# Variants of an antibody against a PKD domain-containing protein

The starting design is an antibody Fv modelled against the strands and nearby loops of a PKD domain-containing protein from Nocardioidaceae.

Target: MTPGLVLTALRRIGLPALEAHTQPADKTLVNFATIFYTDPQPFARTLTLLGRRVQVQARPASYTWHYGDGTSTTTATPGAPYPAKDVTHSYTDAHITVQASVDATYTARFRVGNGGWQDIADTVTITGPGSALRISEATAVLSGDY

Starting design: VH: QVQLQESGPGLVKPSETLSLTCTVSGFSVSDLSWHWVRQAPGKGLEWLGVILFDETTVYNTPFTSRLTISVDTSKNQFSLKLSSVTAADTAVYYCARRDDIPALHWGQGTLVTVSS VL: EIVLTQSPDFQSVTPKEKVTITCRASQSVSKPLHWYQQKPDQSPKLLIKHASVLESGIPSRFSGSGSGTDFTLTINSLEAEDAATYYCQQDYKYPYTFGQGTKLEIK

The predicted pose of the binder on its target:
């Protein structure tokens, strides 16, 4: 049982793609520190490979954020909603809609039967889907209440 | 053949804790992932949560404050506790396993009625 | 959360007809989409796994297709014993979710 065979099986199963979430959702302001986060998924599967029982654990080890304005950053954390500010991005162009996404790079380990855990040196990067985010300018809104 | 058998009280009073056990045969409870699903009378299926082979748990969002799933390796069992039950928790409760080939494989189910 | 919406909710069908049930996901689930049959007072029974793979022991009149967000269960020549409620289910991401169900009745 080789790490390469297990990695091939993981690619066939398909590790989850993660969605980028923002606060504020759906739209934000130019020059505002928009919060980014995603929801990592536990992955633990028992497989049958070459007639043997193989247990596999995988997790995101890093996150590459594509902000949709041509910039990107890579973090070790999935971010978090407010009040956390682990992952933020400020946009400089207003009146556009960007497609923000996050790619997850997974690390994995496996064991055969009741054997010891073996780390898989190679990683798997799963591209995330785009999430639309509108960038507007700050405007004071005055409403006439009666 | 792997068999899953739910057991527990069929009647639980409101505000008390619903407690069920699933007895596993054919596999070690340490080998697979173990799920609870329920179905209210005349309603659809609702996934409650899972315990993975490394005892990591994931609960469906409405249940995160009330649901506990655990394993007992000495008895080859896994269990469900749902606290603070109401009539809305009346359902058939299924235990299930997931193989390395996707999809759930179900026990027979047990009806739990929440009533005074 | 990935919402699965089935269509139709209910259908009265004649034996030997072709029946099609759809399942639409609110976001892509790739291929981890499964179909179950449930008869009254029974646990759900797996029919189709990974959108299109027929489970062992299931009659060849059942078939599945689709990927991503749009999936279909087909019964090519309905038998009387196929009267049941059918559910799609995804296990691509937690929480796992089910469609609301499609009830098929004879006649």
């Amino acid at each position: 049982m080789t790490p390469g065979l297990v990695l091939t099986a993981l690619r066939r199963i398909g590790l989850p793609a993660l969605e980028a979430h923002t606060q504020p959702a759906d739209k934000t302001l130019v020059n505002f520190a928009t919060i980014f986060y995603t929801d990592p998924q536990p992955f633990a599967r028992t497989l049958t490979l070459l007639g043997r029982r193989v247990q596999v654990q995988a997790r995101p080890a890093s996150y590459t954020w594509h902000y949709g304005d041509g910039t990107s950053t890579t973090t070790a954390t999935p971010g978090a909603p407010y009040p956390a500010k682990d992952v933020t991005h400020s946009y400089t162009d207003a009146h556009i809609t960007v497609q923000a996404s996050v790619d997850a790079t997974y690390t994995a380990r496996f064991r055969v039967g009741n054997g010891g855990w073996q780390d898989i040196a190679d990683t798997v990067t799963i591209t995330g889907p785009g999430s639309a985010l509108r960038i507007s300018e700050a405007t004071a809104v005055l409403s006439g209440d009666y | 053949q792997v068999q899953l058998q739910e057991s527990g009280p069929g009647l639980v009073k409101p505000s008390e804790t619903l407690s069920l056990t699933c007895t596993v045969s054919g596999f070690s409870v340490s080998d697979l992932s173990w799920h609870w699903v329920r179905q209210a009378p005349g309603k659809g299926l609702e996934w409650l949560g899972v315990i993975l082979f490394d005892e990591t748990t994931v609960y469906n969002t409405p249940f995160t404050s009330r649901l506990t799933i655990s394993v007992d390796t000495s008895k080859n069992q896994f269990s469900l506790k749902l606290s603070s039950v109401t009539a809305a928790d009346t359902a058939v409760y299924y235990c299930a396993r997931r193989d390395d080939i996707p999809a759930l494989h179900w026990g027979q189910g047990t009806l739990v009625t929440v009533s005074s | 959360e990935i919402v699965l919406t089935q269509s139709p909710d209910f259908q009265s069908v004649t034996p030997k007809e072709k029946v099609t049930i759809t399942c639409r996901a609110s976001q892509s689930v790739s291929k981890p989409l499964h179909w179950y049959q449930q008869k009254p007072d029974q646990s759900p029974k797996l029919l189709i796994k990974h959108a299109s793979v027929l489970e062992s022991g299931i009659p060849s009149r059942f078939s599945g297709s689709g990927s991503g967000t749009d999936f279909t269960l087909t019964i090519n020549s309905l038998e009387a014993e196929d009267a049941a409620t059918y559910y799609c289910q995804q296990d691509y991401k937690y929480p796992y979710t089910f469609g609301q169900g499609t009830k098929l009745e004879i006649k």

All structures and binding effects are computed rather than measured. H: and L: mark the antibody's heavy and light chains, unprefixed residues belong to the target, and numbering is sequential along each chain.

CDR-H2 lies across the target's strands, with H:F53 against A44, R45, Q55, Q57 and the loop residue W117. CDR-H1 hydrogen-bonds to T46 and Q55, CDR-H3 reaches L47 and T48, and CDR-L3 meets the loops around P16 and Q41. Each mutant is built from and compared with the working design, the best so far.

## H:S30Y + H:L52W

Should we expect H:S30Y + H:L52W to leave binding intact, or change it?

Result: Change it, much for the worse in the prediction. In CDR-H1, H:S30 hydrogen-bonds through its backbone to Q55, while H:L52 in CDR-H2 rests against A44. With both enlarged, the antibody has no reliable placement. Crowding is plausible, but neither replacement can be singled out.

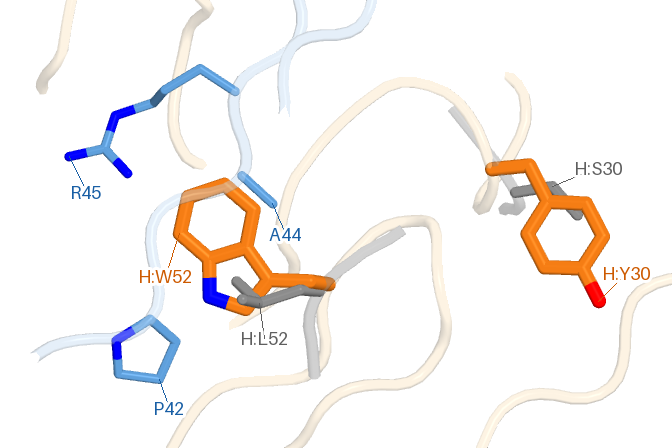
H:S30Y + H:L52W is overlaid on the earlier pose, with old side chains gray, new ones orange and target P42, A44 and R45 blue. The close-ups each come from a single predicted structure, whose polar contacts are dashed; the description keeps to bonds found in a majority of the models.

## L:Y94E

Does L:Y94E damage binding to the target?

Result: It does; predicted binding suffers badly. This CDR-L3 tyrosine lies against Q41 and P42 and makes a backbone hydrogen bond to Q41. Glutamate leaves the complex poorly defined. Since it could offer the same backbone bond, the lost ring or added charge is the likelier cause.

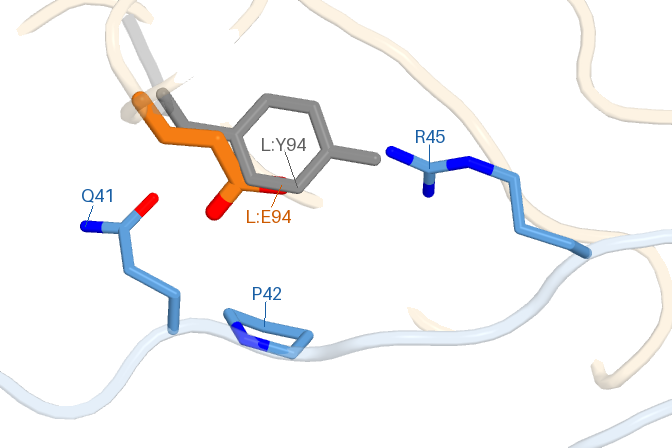
L:Y94E is overlaid on the earlier pose beside target Q41, P42 and R45.

## H:F53L

Is H:F53L neutral as far as binding goes?

Result: No, it is predicted to be highly detrimental. The phenylalanine spans the patch from A44 to W117, and no dependable arrangement emerges with leucine. Hydrophobicity alone seems insufficient where a broad, flat ring fits.

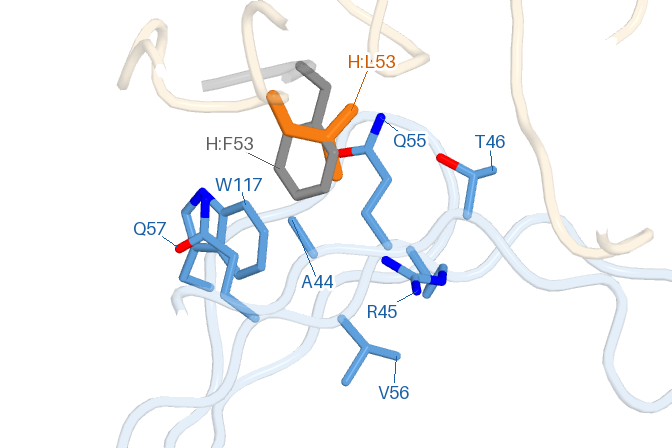
H:F53L is shown among target A44, R45, Q55, Q57 and W117.

## H:D54L

Does H:D54L improve binding to the target?

Result: No, it makes modelled binding far worse. In CDR-H2, H:D54 hydrogen-bonds to Q57. Leucine's side chain cannot do so, which may explain why this mutant's position on the target is uncertain.

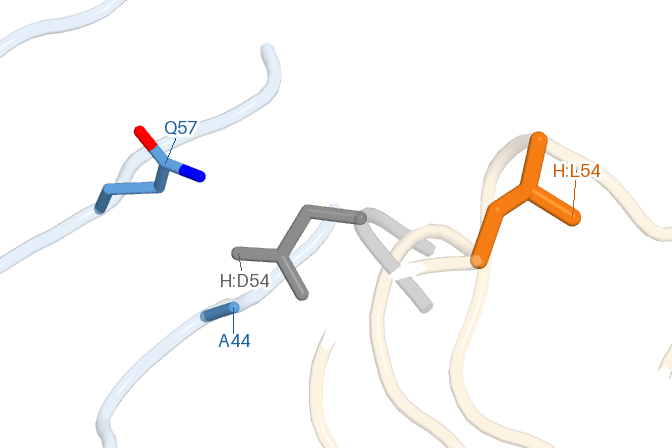
H:D54L is overlaid on the earlier pose near target A44 and Q57.

## H:D54F + L:D91A

If we introduce H:D54F + L:D91A, should the binder improve?

Result: No, expect a steep decline. Phenylalanine also removes Q57's polar partner, while L:D91 in CDR-L3 has no persistent target contact to lose. The new contacts cannot be assigned. The resemblance to H:D54L implicates the heavy-chain replacement without clearing the other.

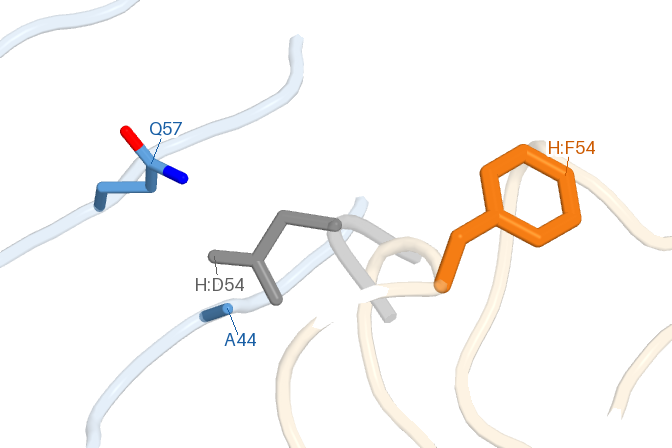
H:D54F is overlaid on the earlier pose near target A44 and Q57.

## H:L52F

In which direction, if any, does H:L52F move binding?

Result: Sharply downward, by prediction. Leucine fits against little A44, whereas phenylalanine yields no trustworthy pose. Together with the earlier tryptophan mutant, this suggests too little room for a ring.

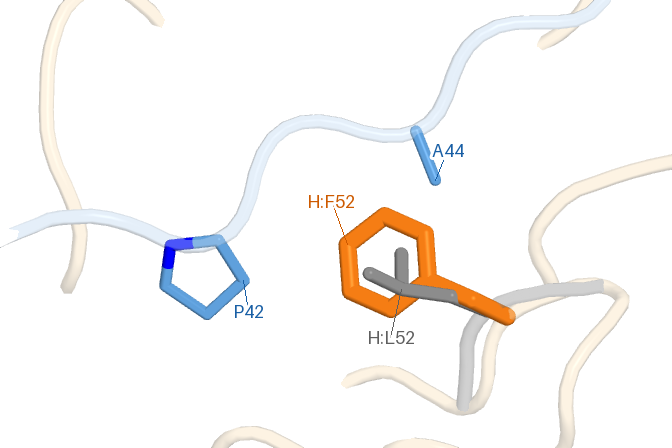
H:L52F is overlaid on the earlier pose beside target P42 and A44.

## H:S33N + L:P32N

Should we expect H:S33N + L:P32N to preserve binding, or change it?

Result: Change it, for the better in the prediction. Neither original residue steadily contacts the target. In CDR-H1, H:N33 now hydrogen-bonds to the backbone of A44, probably because its amide reaches farther than serine's hydroxyl. L:N32 in CDR-L1 makes no lasting contact here, although it may still contribute. This mutant becomes the working design.

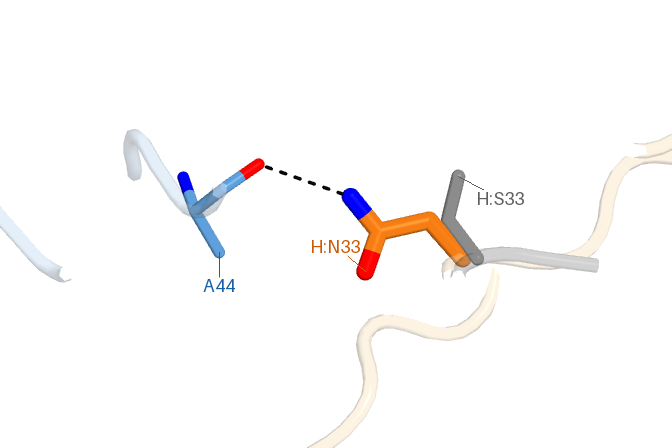
H:S33N is shown beside target A44.

## H:S30V

Does H:S30V damage binding?

Result: It doesn't; computed binding is about the same. Valine keeps the hydrogen bond to Q55, which uses the antibody's backbone and so apparently tolerates another small side chain. The working design retains serine.

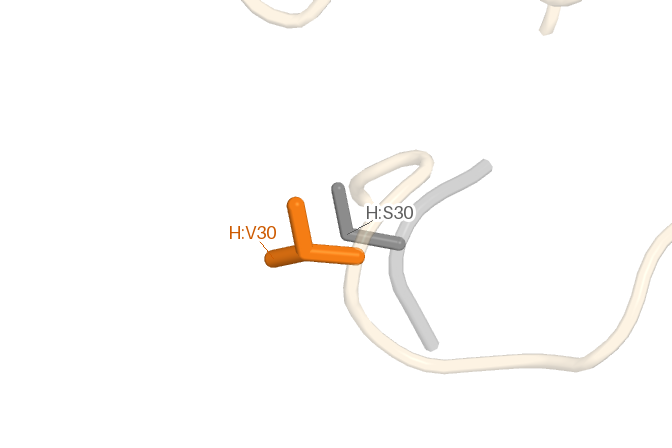
H:S30V is shown with no target residue close enough to draw.

## H:P102G

Is H:P102G a neutral change for binding?

Result: No, it is predicted to be beneficial. Neither residue at this CDR-H3 position consistently touches the target, and H:L52 loses a contact with P42, so the contacts do not explain the gain. Glycine may let the loop adopt a shape that proline restricts. The replacement joins the working design.

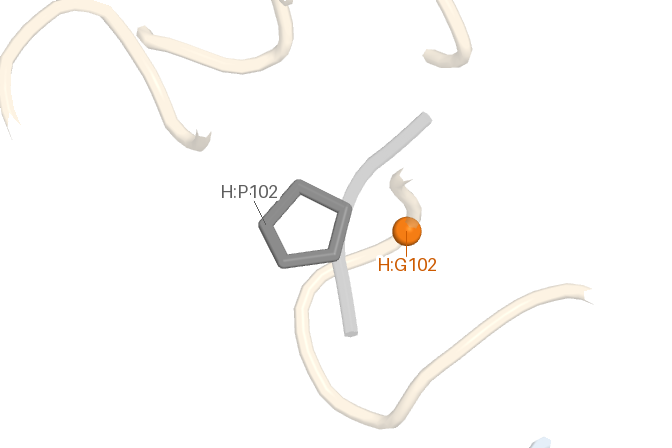
H:P102G is shown with no target residue near enough to include.

## H:N33V + L:N32Y

Does H:N33V + L:N32Y improve binding?

Result: No, predicted binding is far worse. H:V33 only grazes A44, losing asparagine's hydrogen bond. L:Y32 bonds to the backbone of I13, which L:N32 merely brushes.

Elsewhere, H:S30 loses its bond to Q55, and H:D31 leaves T46 and R53 for a salt bridge with R111. H:D54 pairs with R109, and H:T56 bonds to R59. These new partners suggest that the antibody has shifted into a less favorable position, though either replacement could be responsible. Both asparagines stay.

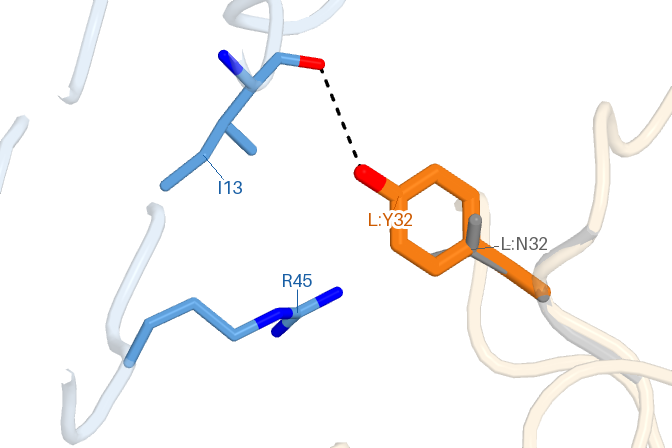
L:N32Y is shown near target I13 and R45, with the old binder overlaid on the new pose.

## H:L32Y + L:V53E

If we introduce H:L32Y + L:V53E, should we expect a better binder?

Result: Yes, improvement is expected. In CDR-H1, tyrosine keeps leucine's contact with T46 and extends to R53, whose flat guanidinium group suits an aromatic neighbor. The CDR-L2 position has no stable target contact as either L:V53 or L:E53. The added packing is a plausible cause, but it is not isolated. Both replacements are carried forward.

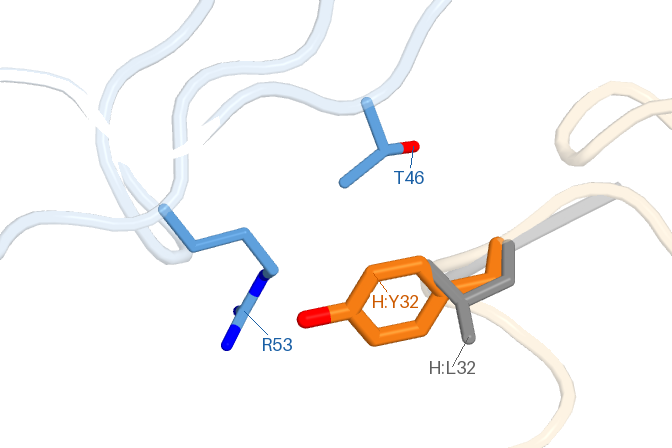
H:L32Y is shown with target T46 and R53.

## H:D54N

Which way, if at all, does binding move with H:D54N?

Result: Downward: modelled binding deteriorates greatly. The bond to Q57 disappears, and asparagine finds no steady partner. It is polar and nearly the size of aspartate, so this position seems to need the carboxylate itself, consistent with the leucine and phenylalanine mutants.

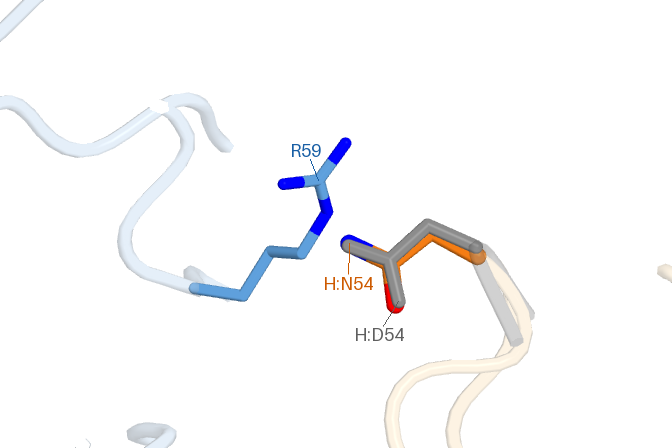
H:D54N is shown near target R59, with the old binder overlaid on the new pose.

## H:Y32F + L:K31E

Should H:Y32F + L:K31E leave binding intact, or alter it?

Result: Leave it roughly intact, the prediction says. H:F32 keeps T46 but loses R53, and neither L:K31 nor L:E31 in CDR-L1 steadily engages the target. Tyrosine's hydroxyl and its reach to R53 look dispensable, unless the replacements offset each other. Neither is adopted.

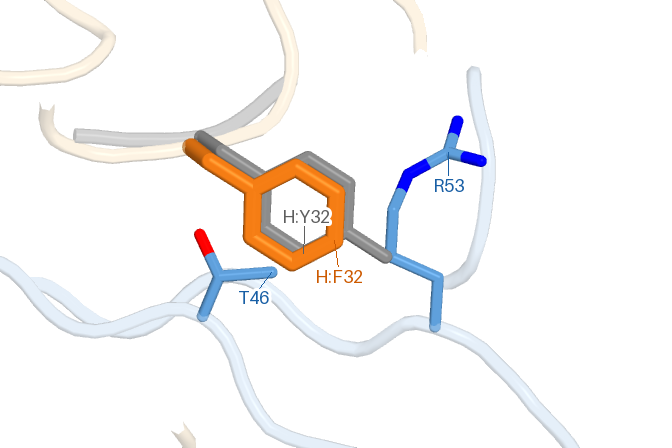
H:Y32F is shown with target T46 and R53.

## H:D31Q + L:Y94N

Does H:D31Q + L:Y94N harm binding?

Result: It does; computed binding suffers severely. In the working design, H:D31 of CDR-H1 forms a salt bridge with R53 and backbone hydrogen bonds to T46 and Q55, while L:Y94 holds Q41. The mutant gives up both charge and ring and cannot be placed reliably. Either loss could matter.

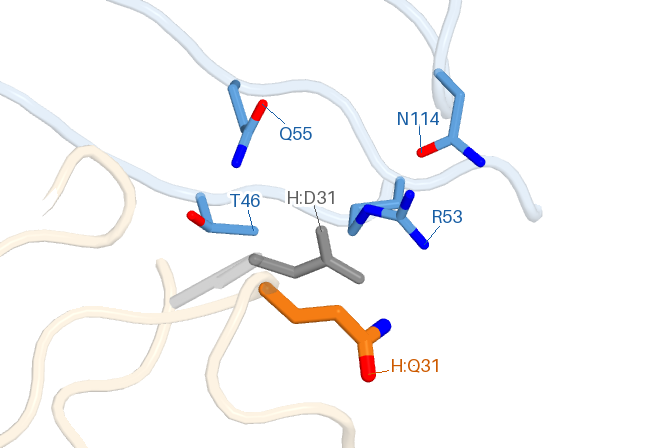
H:D31Q is overlaid on the earlier pose among target T46, R53, Q55 and N114.

## H:F53V + L:Y92F

Is H:F53V + L:Y92F neutral for binding?

Result: No, the predicted effect is strongly detrimental. Valine removes the ring covering the A44 to W117 patch. In CDR-L3, L:Y92, which rests on P16 and bonds to the backbone of A17, loses its hydroxyl. No clear pose results. The H:F53L outcome suggests that losing the ring is enough, leaving the effect of L:Y92F unknown.

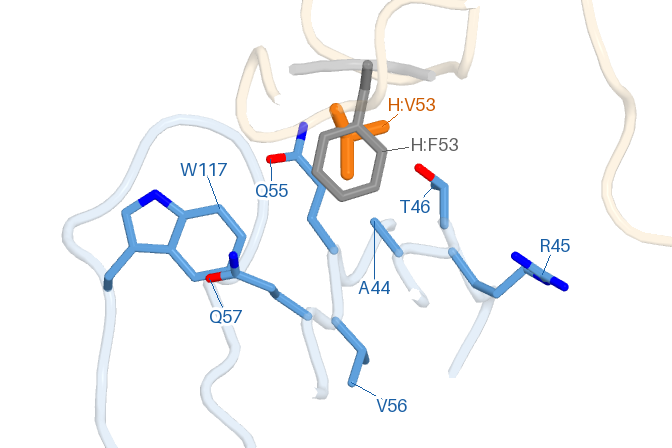
H:F53V is shown among target A44, R45, Q55, Q57 and W117.

## The best design and what the target favors

The highest-ranked design carries H:L32Y + H:S33N + H:P102G + L:P32N + L:V53E and is predicted to bind far better than the start.

Final design: VH: QVQLQESGPGLVKPSETLSLTCTVSGFSVSDYNWHWVRQAPGKGLEWLGVILFDETTVYNTPFTSRLTISVDTSKNQFSLKLSSVTAADTAVYYCARRDDIGALHWGQGTLVTVSS VL: EIVLTQSPDFQSVTPKEKVTITCRASQSVSKNLHWYQQKPDQSPKLLIKHASELESGIPSRFSGSGSGTDFTLTINSLEAEDAATYYCQQDYKYPYTFGQGTKLEIK

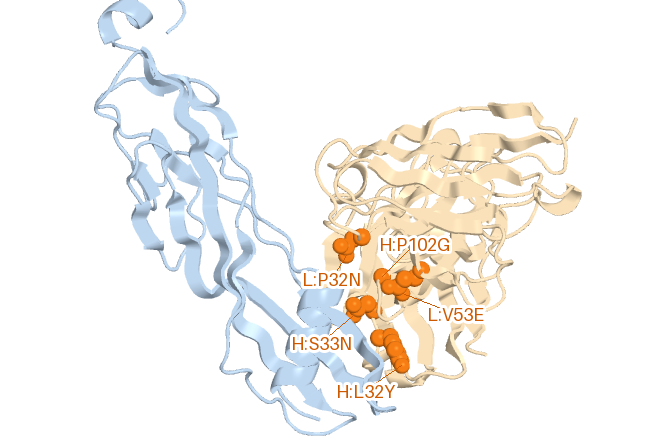
The final complex shows the target in pale blue, the binder in pale orange and side chains that differ from the start as orange spheres.

Its confidently modelled interface also includes the target's helix: H:I101 rests against I13, while L:N32 and L:H50 bond to the backbones of I13 and R12, respectively.

The predictions favor an exacting CDR-H2, with leucine at H:52 against A44, an aromatic ring at H:53 across the strands and a carboxylate at H:54 for Q57. They also favor tyrosine over glutamate at L:94, beside Q41. Less directly, paired replacements support an acid at H:31 for R53, an aromatic at H:32 over T46 and asparagine at H:33 for the backbone of A44. Glycine is preferred to proline at H:102, and H:30 accepts serine or valine. The changes to avoid are rings at H:52, smaller aliphatic side chains at H:53 and loss of the charge at H:54, even to a similar amide.